Side-chain replacements in a nanobody directed at the toxin RelE

The surface covered by the nanobody comprised the N-terminal loop of the target, the strand that follows it, and a neighbouring helical face. The target was the addiction module toxin RelE from an unclassified Spirochaetota bacterium, possibly a single domain of it. All structures and binding outcomes were computed, and none came from measurement.

Target sequence: MMYHIEIENRCLKELKRLDKKILRKAVDIIENQIALDPYNAKHLTGPYKGMYSYRYGDYRIIYEIIEKRITIIVLRIGHRKNVYDGL

Starting nanobody: QVQLVESGGGLVQAGGSLRLSCAASGFTFSSKTMHWYRQAPGKEREWVAAIQPDASNTHYADSVKGRFTISRDNAKNTVYLQMNSLKPEDTAVYYCNVLLLGEDGRSYPYWGQGTQVTVSA

Co-folded model of the target and the binder:
């Protein structure tokens, strides 16, 4: 199943600040892993219920799945220590 | 320019086989998931199969599992769909597809022109 990707403006800014190698890996993950199999990631709980966290190295991609529109909203990307701040 | 060119369609009797090909250019083929879709007359376009860059990760719609096999040759920038045990219900135009992420943070689908598959009873 092919999900459409929408990246929120905050997340676009976070992507632009990443080192080029980390950015390239993030885009590959979004396009080839998350967009195809979005439920194969950690389903967050508590205040973040309904969000998903995809891990690669020390980095996390946080997103929501909008099934009605077959769309993934990418909310945040960043280092595991920081990515939940302000979420 | 993204280009996807399907071939290998035709007329085949029920129970028969066909192999579709899709030649791709204009993007880094080896790093992208490739898809097959189909559209029967009067119906919405439906997803059929996907193959991830490492070629061992494949996904299928329930209606084709066990009958269709998706594969890729990254050296030839080509994705294939081997269709076995064909049924009249498989009659459709088959499209190759790739989803590419734009600089605006939105994904955009790219399609080929399609290849007709007709399965007679």
């Amino acid at each position: 199943m092919m999900y459409h990707i929408e990246i929120e403006n905050r997340c676009l800014k976070e992507l632009k600040r990443l080192d080029k190698k980390i950015l390239r890996k993030a885009v590959d993950i979004i396009e080839n892993q998350i967009a195809l199999d979005p439920y194969n990631a950690k389903h967050l709980t508590g205040p973040y219920k309904g969000m998903y966290s995809y891990r690669y190295g020390d980095y996390r991609i946080i997103y929501e799945i909008i099934e009605k529109r077959i769309t993934i909203i990418v909310l945040r990307i960043g280092h595991r220590k920081n990515v939940y701040d302000g979420l | 320019q993204v280009q996807l060119v399907e071939s290998g369609g035709g007329l085949v009797q029920a129970g028969g086989s066909l192999r579709l090909s899709c030649a791709a250019s204009g993007f880094t083929f080896s790093s992208k998931t490739m898809h097959w879709y189909r559209q029967a007359p009067g119906k919405e376009r439906e997803w059929v199969a996907a193959i991830q860059p490492d070629a061992s990760n494949t996904h299928y719609a329930d209606s084709v599992k066990g009958r269709f096999t998706i594969s890729r040759d990254n050296a030839k920038n080509t994705v294939y769909l081997q269709m076995n045990s064909l049924k009249p219900e498989d009659t459709a135009v088959y499209y190759c597809n790739v989803l590419l992420l734009g600089e605006d943070g939105r994904s955009y689908p790219y399609w080929g022109q399609g290849t007709q598959v007709t399965v007679s009873a």

Numbering ran sequentially along each chain, not by an antibody scheme. In the starting model, nanobody CDR3 lay along the target strand from Ile5 to Ile7, CDR1 and CDR2 met the helical residues Glu31, Asn32 and Leu36, and framework Trp47 and Tyr37 touched target Met1 and Met2, respectively. A script chose the replacements, all in the nanobody, and each mutant was compared with the parent, the best design up to that point.

The first mutant, p.Asn97Lys + p.Gly105Lys, was predicted to bind much more weakly. In the parent's CDR3, Asn97 only grazed target Met2, while Gly105 formed a main-chain hydrogen bond with target Ile7. A lysine may have disturbed that pairing, but the mutant could not be placed reliably on the target, and neither replacement could be singled out.

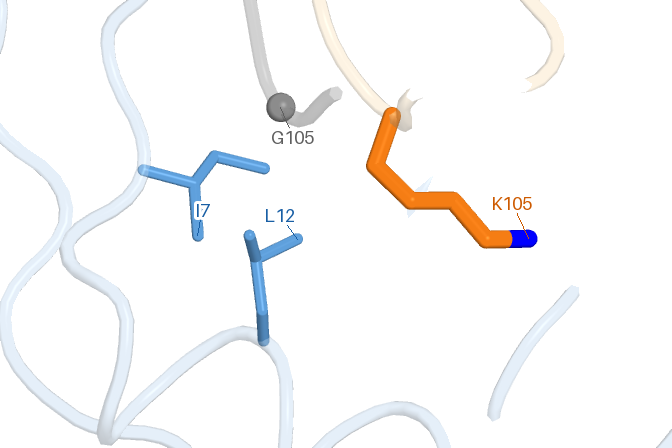
The p.Gly105Lys replacement overlaid on the parent's pose near target Ile7 and Leu12, with the old side chain gray, the new one orange and target residues blue. Only one of the repeated predictions is pictured each time, with dashes for its possible hydrogen bonds; a bond that most other predictions lack is treated as absent in the text.

For p.Thr33Arg + p.Leu99Gln, predicted binding was far weaker. Thr33 in CDR1 had hydrogen-bonded to target Asn32, and Leu99 in CDR3 had rested against target Met2. No dependable complex emerged, perhaps because a long cation replaced a compact hydrogen-bonding group, or because an amide suited the methionine poorly.

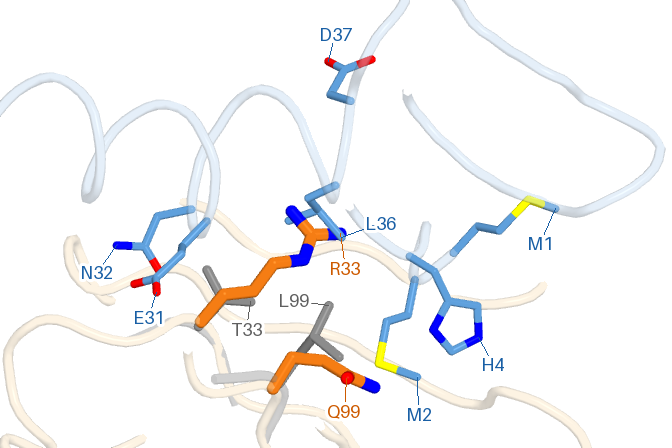
The p.Thr33Arg + p.Leu99Gln replacements overlaid on the parent's pose, with target Met2, Asn32 and Leu36.

Mutant p.Thr33Lys + p.His59Asn was also predicted to bind much more weakly. Its position on the target was uncertain. Since His59 in CDR2 had scarcely reached target Leu36, suspicion fell on the loss of Thr33 beside target Asn32, although that replacement was not isolated.

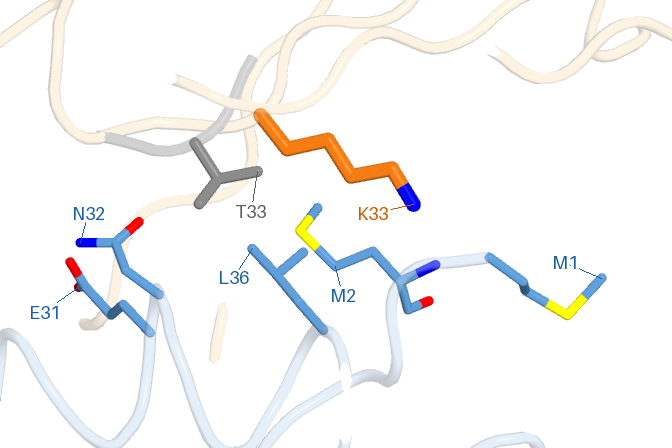
Close-up of p.Thr33Lys with target Met2, Glu31, Asn32 and Leu36.

With p.Gln52Tyr + p.Gly105Trp, the nanobody was expected to bind far more weakly. Gln52 in CDR2 had hydrogen-bonded to the backbone of target Asn32 and leaned on target Leu36. Either aromatic ring might have crowded its site, but no trustworthy arrangement was available to show this.

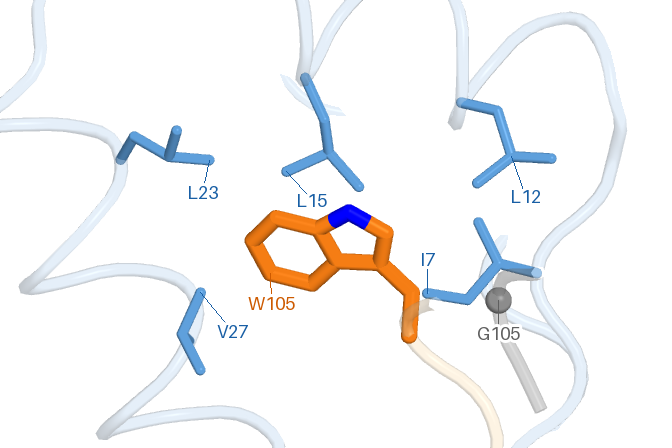
Close-up of p.Gly105Trp with target Ile7, Leu12, Leu15, Leu23 and Val27.

The pair p.Ser31Asp + p.Gly105Leu gave much weaker predicted binding. Ser31 in CDR1 had bonded to target Asn32 through its backbone, which aspartate could in principle also do. The loss of Gly105 therefore seemed the likelier reason that the complex became ill-defined.

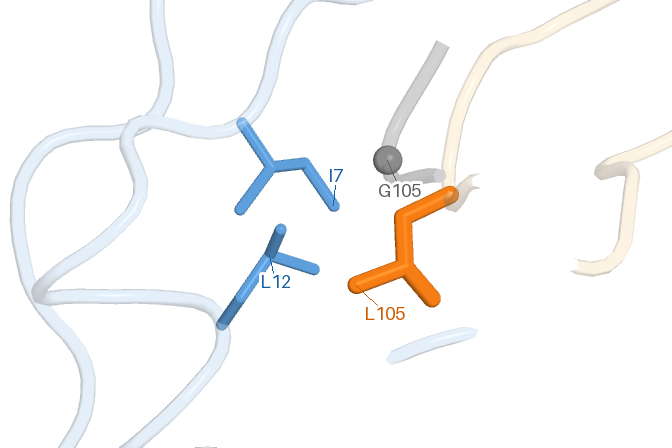
The p.Gly105Leu replacement overlaid on the parent's pose, with target Ile7 and Leu12.

The single mutant p.Gly105Asn was predicted to bind far more weakly than the parent. Here the loss of a credible binding mode could be assigned to position 105 alone. Glycine needs little room and adopts backbone angles unfavorable to other residues, and either property may have allowed the loop to pair with target Ile7.

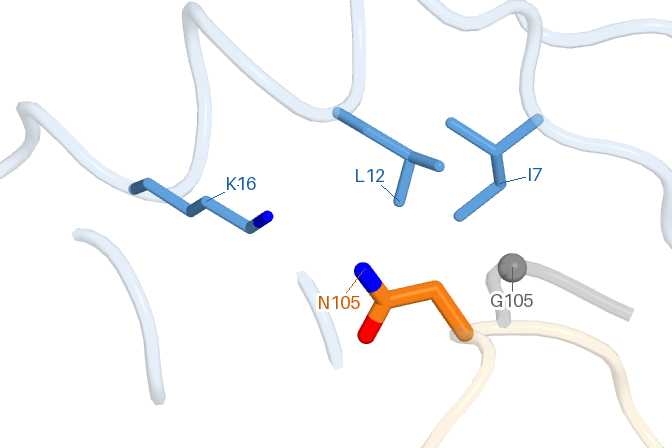
The p.Gly105Asn replacement overlaid on the parent's pose, with target Ile7, Leu12 and Lys16.

Replacement p.Leu101Gly led to much weaker modelled binding. Leu101 in CDR3 had lain against target Ile5, Ile7 and Glu31, spanning strand and helix. Removing its side chain presumably left this largely nonpolar patch unfilled, and the nanobody had no well-defined position.

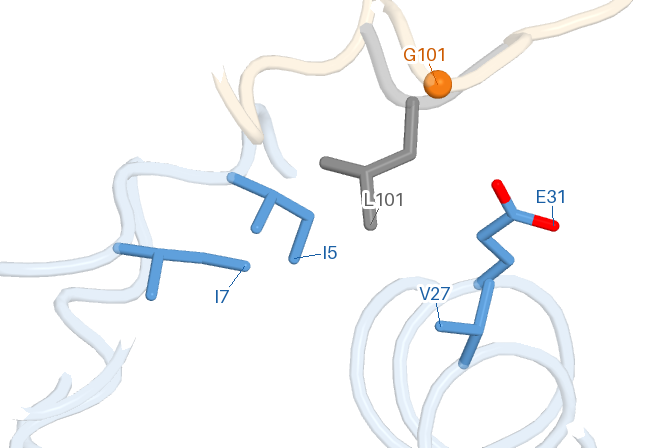
The p.Leu101Gly replacement overlaid on the parent's pose, with target Ile5, Ile7, Val27 and Glu31.

Mutant p.Leu101Val was likewise predicted to bind far more weakly. Valine kept the hydrophobic character but yielded no reliable complex. Being shorter and branched nearer the backbone, it may not have reached the target isoleucines as leucine had.

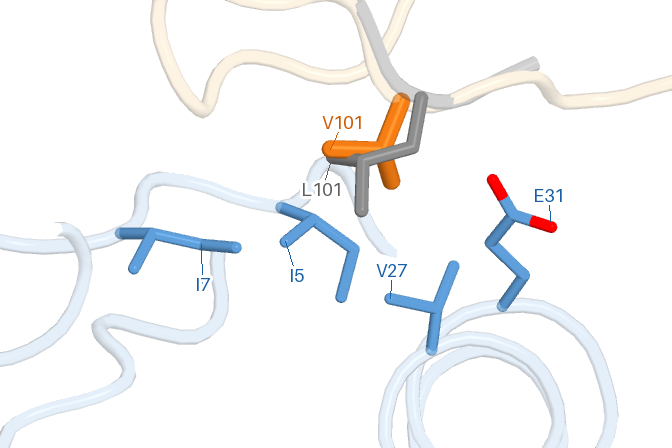
Close-up of p.Leu101Val with target Ile5, Ile7, Val27 and Glu31.

For p.Leu99Lys + p.Gly105Leu, the prediction was much weaker binding. The mutant put a charge where Leu99 had met target Met2 and removed the glycine paired with target Ile7. Because losing that glycine could alone account for the uncertain docking, little was learned about position 99.

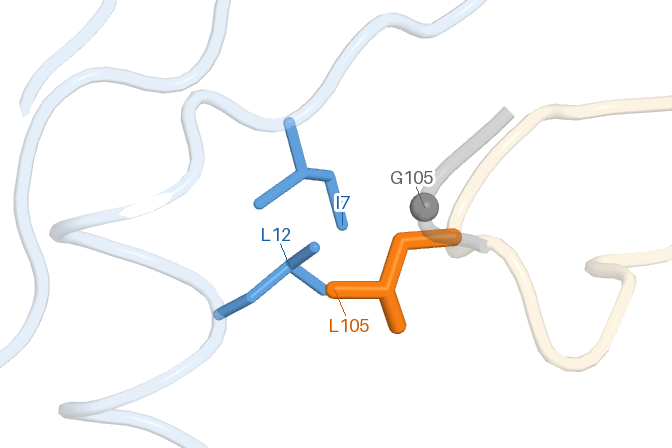
The p.Gly105Leu replacement overlaid on the parent's pose beside target Ile7 and Leu12.

The combination p.Gln52Val + p.Arg106Ala was computed to bind far more weakly. Valine could not reproduce the Gln52 hydrogen bond to target Asn32, nor alanine the salt bridge between CDR3 Arg106 and target Glu6. No convincing complex was obtained, and the two effects remained unseparated.

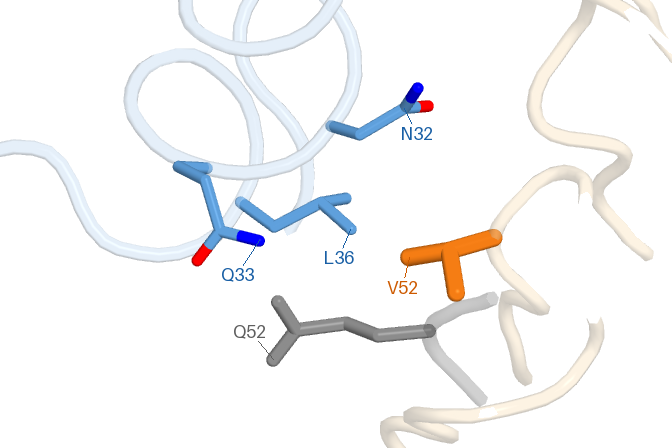
Close-up of p.Gln52Val with target Asn32, Gln33 and Leu36.

With p.Leu101Phe, predicted binding became much weaker. The nanobody was again left without a secure placement, suggesting that a broad, rigid ring did not fit where leucine had sat among target Ile5, Ile7 and Glu31.

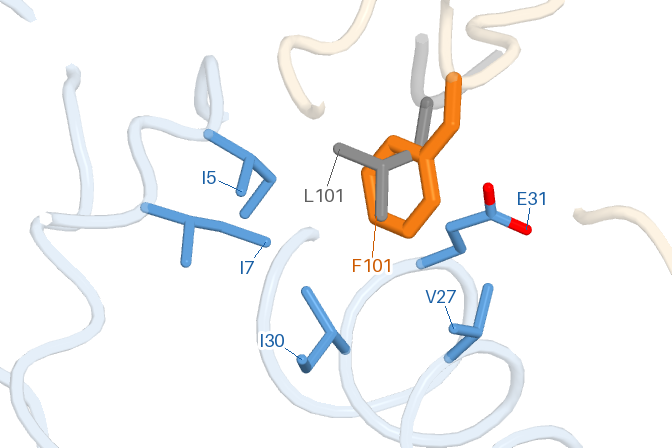
The p.Leu101Phe replacement overlaid on the parent's pose, with target Ile5, Ile7, Val27, Ile30 and Glu31.

Mutant p.Gly105Ser + p.Arg106Val was predicted to bind far more weakly. It altered adjacent residues that had held the target strand, through the main-chain bond to Ile7 and the salt bridge to Glu6. Serine is small, but the accompanying loss of charge prevented any conclusion about its part in the unresolved complex.

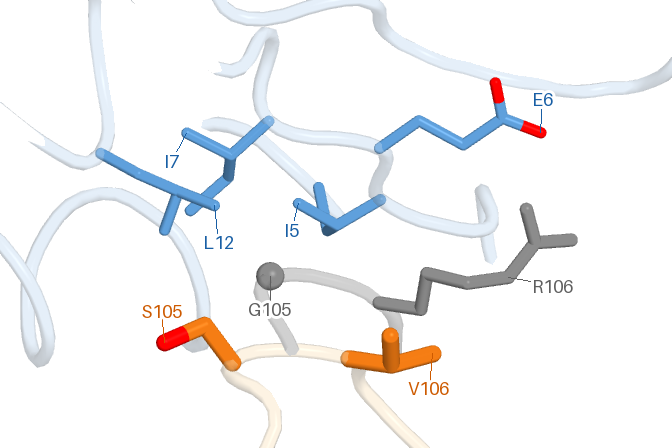
The p.Gly105Ser + p.Arg106Val replacements overlaid on the parent's pose, with target Ile5, Glu6, Ile7 and Leu12.

Replacement p.Leu101Met resulted in much weaker predicted binding. Methionine resembles leucine in volume but is unbranched and more flexible, and it gave no reliable binding mode. Together with glycine, valine and phenylalanine, this implied that the patch at target Ile5 and Ile7 required leucine's shape as well as its hydrophobicity.

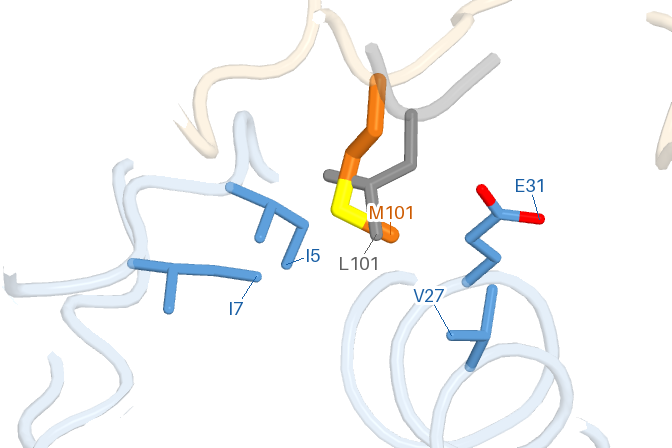
Close-up of p.Leu101Met with target Ile5, Ile7, Val27 and Glu31.

The pair p.Ser31Glu + p.Ala55Gly was predicted to bind more tightly, and became the new parent. Nanobody Glu31 retained the backbone hydrogen bond to target Asn32, while position 55 in CDR2 had no consistent target contact before or after. The contacts therefore did not explain the gain.

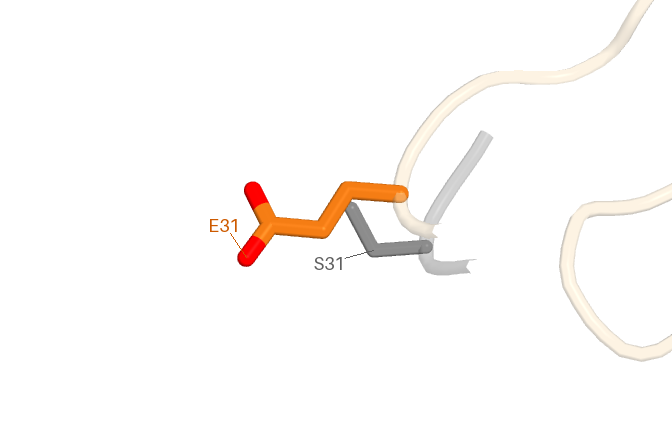
Close-up of p.Ser31Glu, with no target residue near enough to be drawn.

Against this parent, p.Leu99Ala + p.Ser107Gly was expected to bind much more weakly. Leu99 had covered target Met2 and His4, and Ser107 in CDR3 had lain against target Ile5, bonding to its backbone through both main chain and hydroxyl. Trimming both side chains probably removed support at the start of the strand, and the complex could no longer be modelled with confidence.

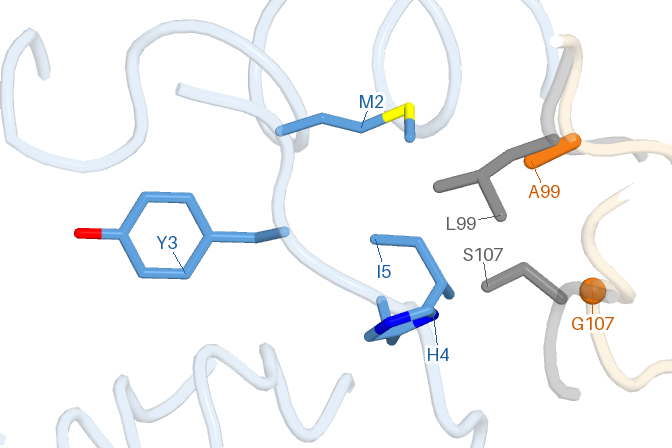
The p.Leu99Ala + p.Ser107Gly replacements overlaid on the parent's pose, with target Met2, Tyr3, His4 and Ile5.

The single mutant p.His35Leu was predicted to bind much more tightly, and was carried forward. Like the histidine before it, Leu35 in CDR1 rested against target Met2. Nanobody Thr33 now also touched that methionine, whereas Tyr37 no longer did. An aliphatic side chain plausibly suited the nonpolar methionine better than a polar imidazole had.

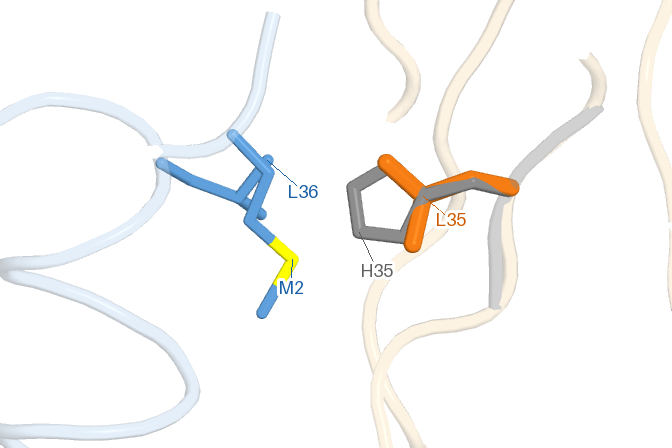
Close-up of p.His35Leu with target Met2 and Leu36.

For p.Leu100Ile + p.Ser107Ala, modelled binding was far weaker than the parent's. Leu100 in CDR3 had only brushed target Glu31, whereas alanine lacked the hydroxyl with which Ser107 had bonded to the target Ile5 backbone. That loss may explain the poorly determined complex, though isoleucine could also have altered the loop.

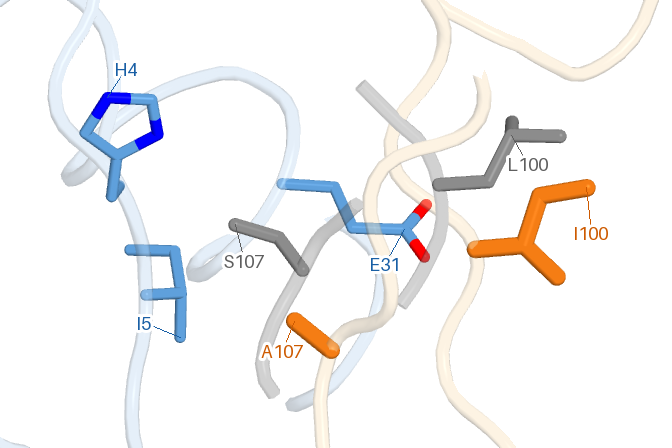
Close-up of p.Leu100Ile + p.Ser107Ala with target His4, Ile5 and Glu31.

Mutant p.Glu31Trp + p.Gln52Ile was predicted to bind more tightly, and both replacements were kept. In the current parent, nanobody Glu31 had formed a salt bridge with target Arg24. Trp31 instead lay against that arginine, a pairing that can offer cation–π attraction, and preserved the backbone bond to target Asn32. Ile52 gave up the glutamine's hydrogen bonds to target Asn32 and Gln33 and only skimmed Asn32 and Leu36. Those bonds were apparently dispensable here, but neither replacement could be credited alone.

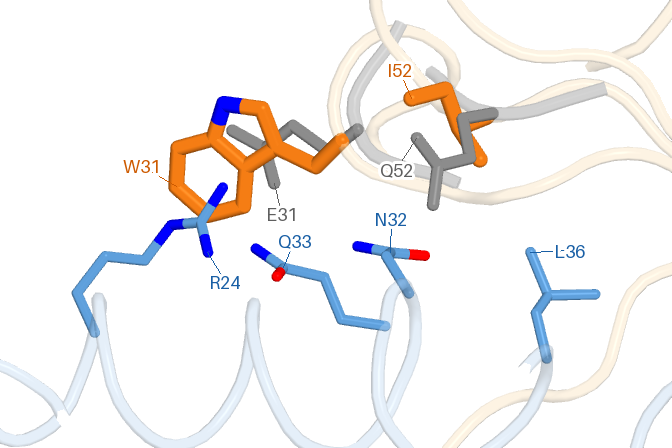
Close-up of p.Glu31Trp + p.Gln52Ile with target Arg24, Asn32, Gln33 and Leu36.

This last mutant was the best design overall. Relative to the start it carried p.Ser31Trp + p.His35Leu + p.Gln52Ile + p.Ala55Gly, had a confidently modelled interface, and was predicted to bind much more tightly.

Final nanobody: QVQLVESGGGLVQAGGSLRLSCAASGFTFSWKTMLWYRQAPGKEREWVAAIIPDGSNTHYADSVKGRFTISRDNAKNTVYLQMNSLKPEDTAVYYCNVLLLGEDGRSYPYWGQGTQVTVSA

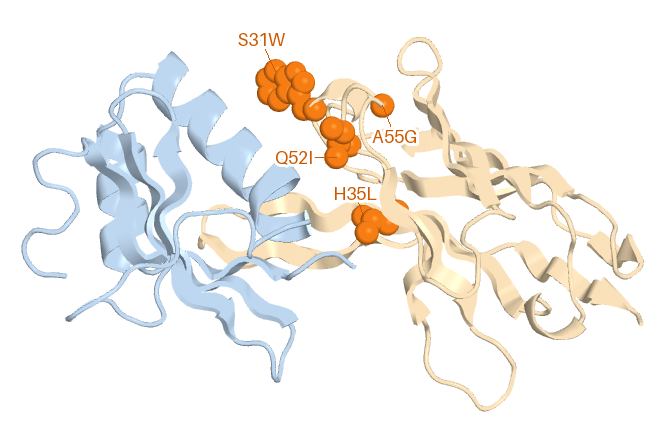
The final complex, with the target pale blue, the nanobody pale orange and side chains differing from the start shown as orange spheres.

Overall, the predictions favored a CDR3 closely fitted to the target strand, with Gly105 paired to target Ile7 and Leu101 against target Ile5, Ile7 and Glu31. They also supported keeping nanobody Arg106 opposite target Glu6, the Ser107 hydroxyl at target Ile5 and a compact Thr33 at target Asn32, although these were changed only in pairs. Around target Met2 they favored aliphatic side chains, with Leu35 directly supported and Leu99 retained. Positions 31 and 52 were more permissive, accepting tryptophan against target Arg24 together with isoleucine near target Leu36. The changes to avoid, on this computed evidence, were adding a side chain at 105, departing from leucine's shape at 101 and, less certainly, placing long cations at 33, making 99 polar or small, or removing the charge at 106 or the hydroxyl at 107.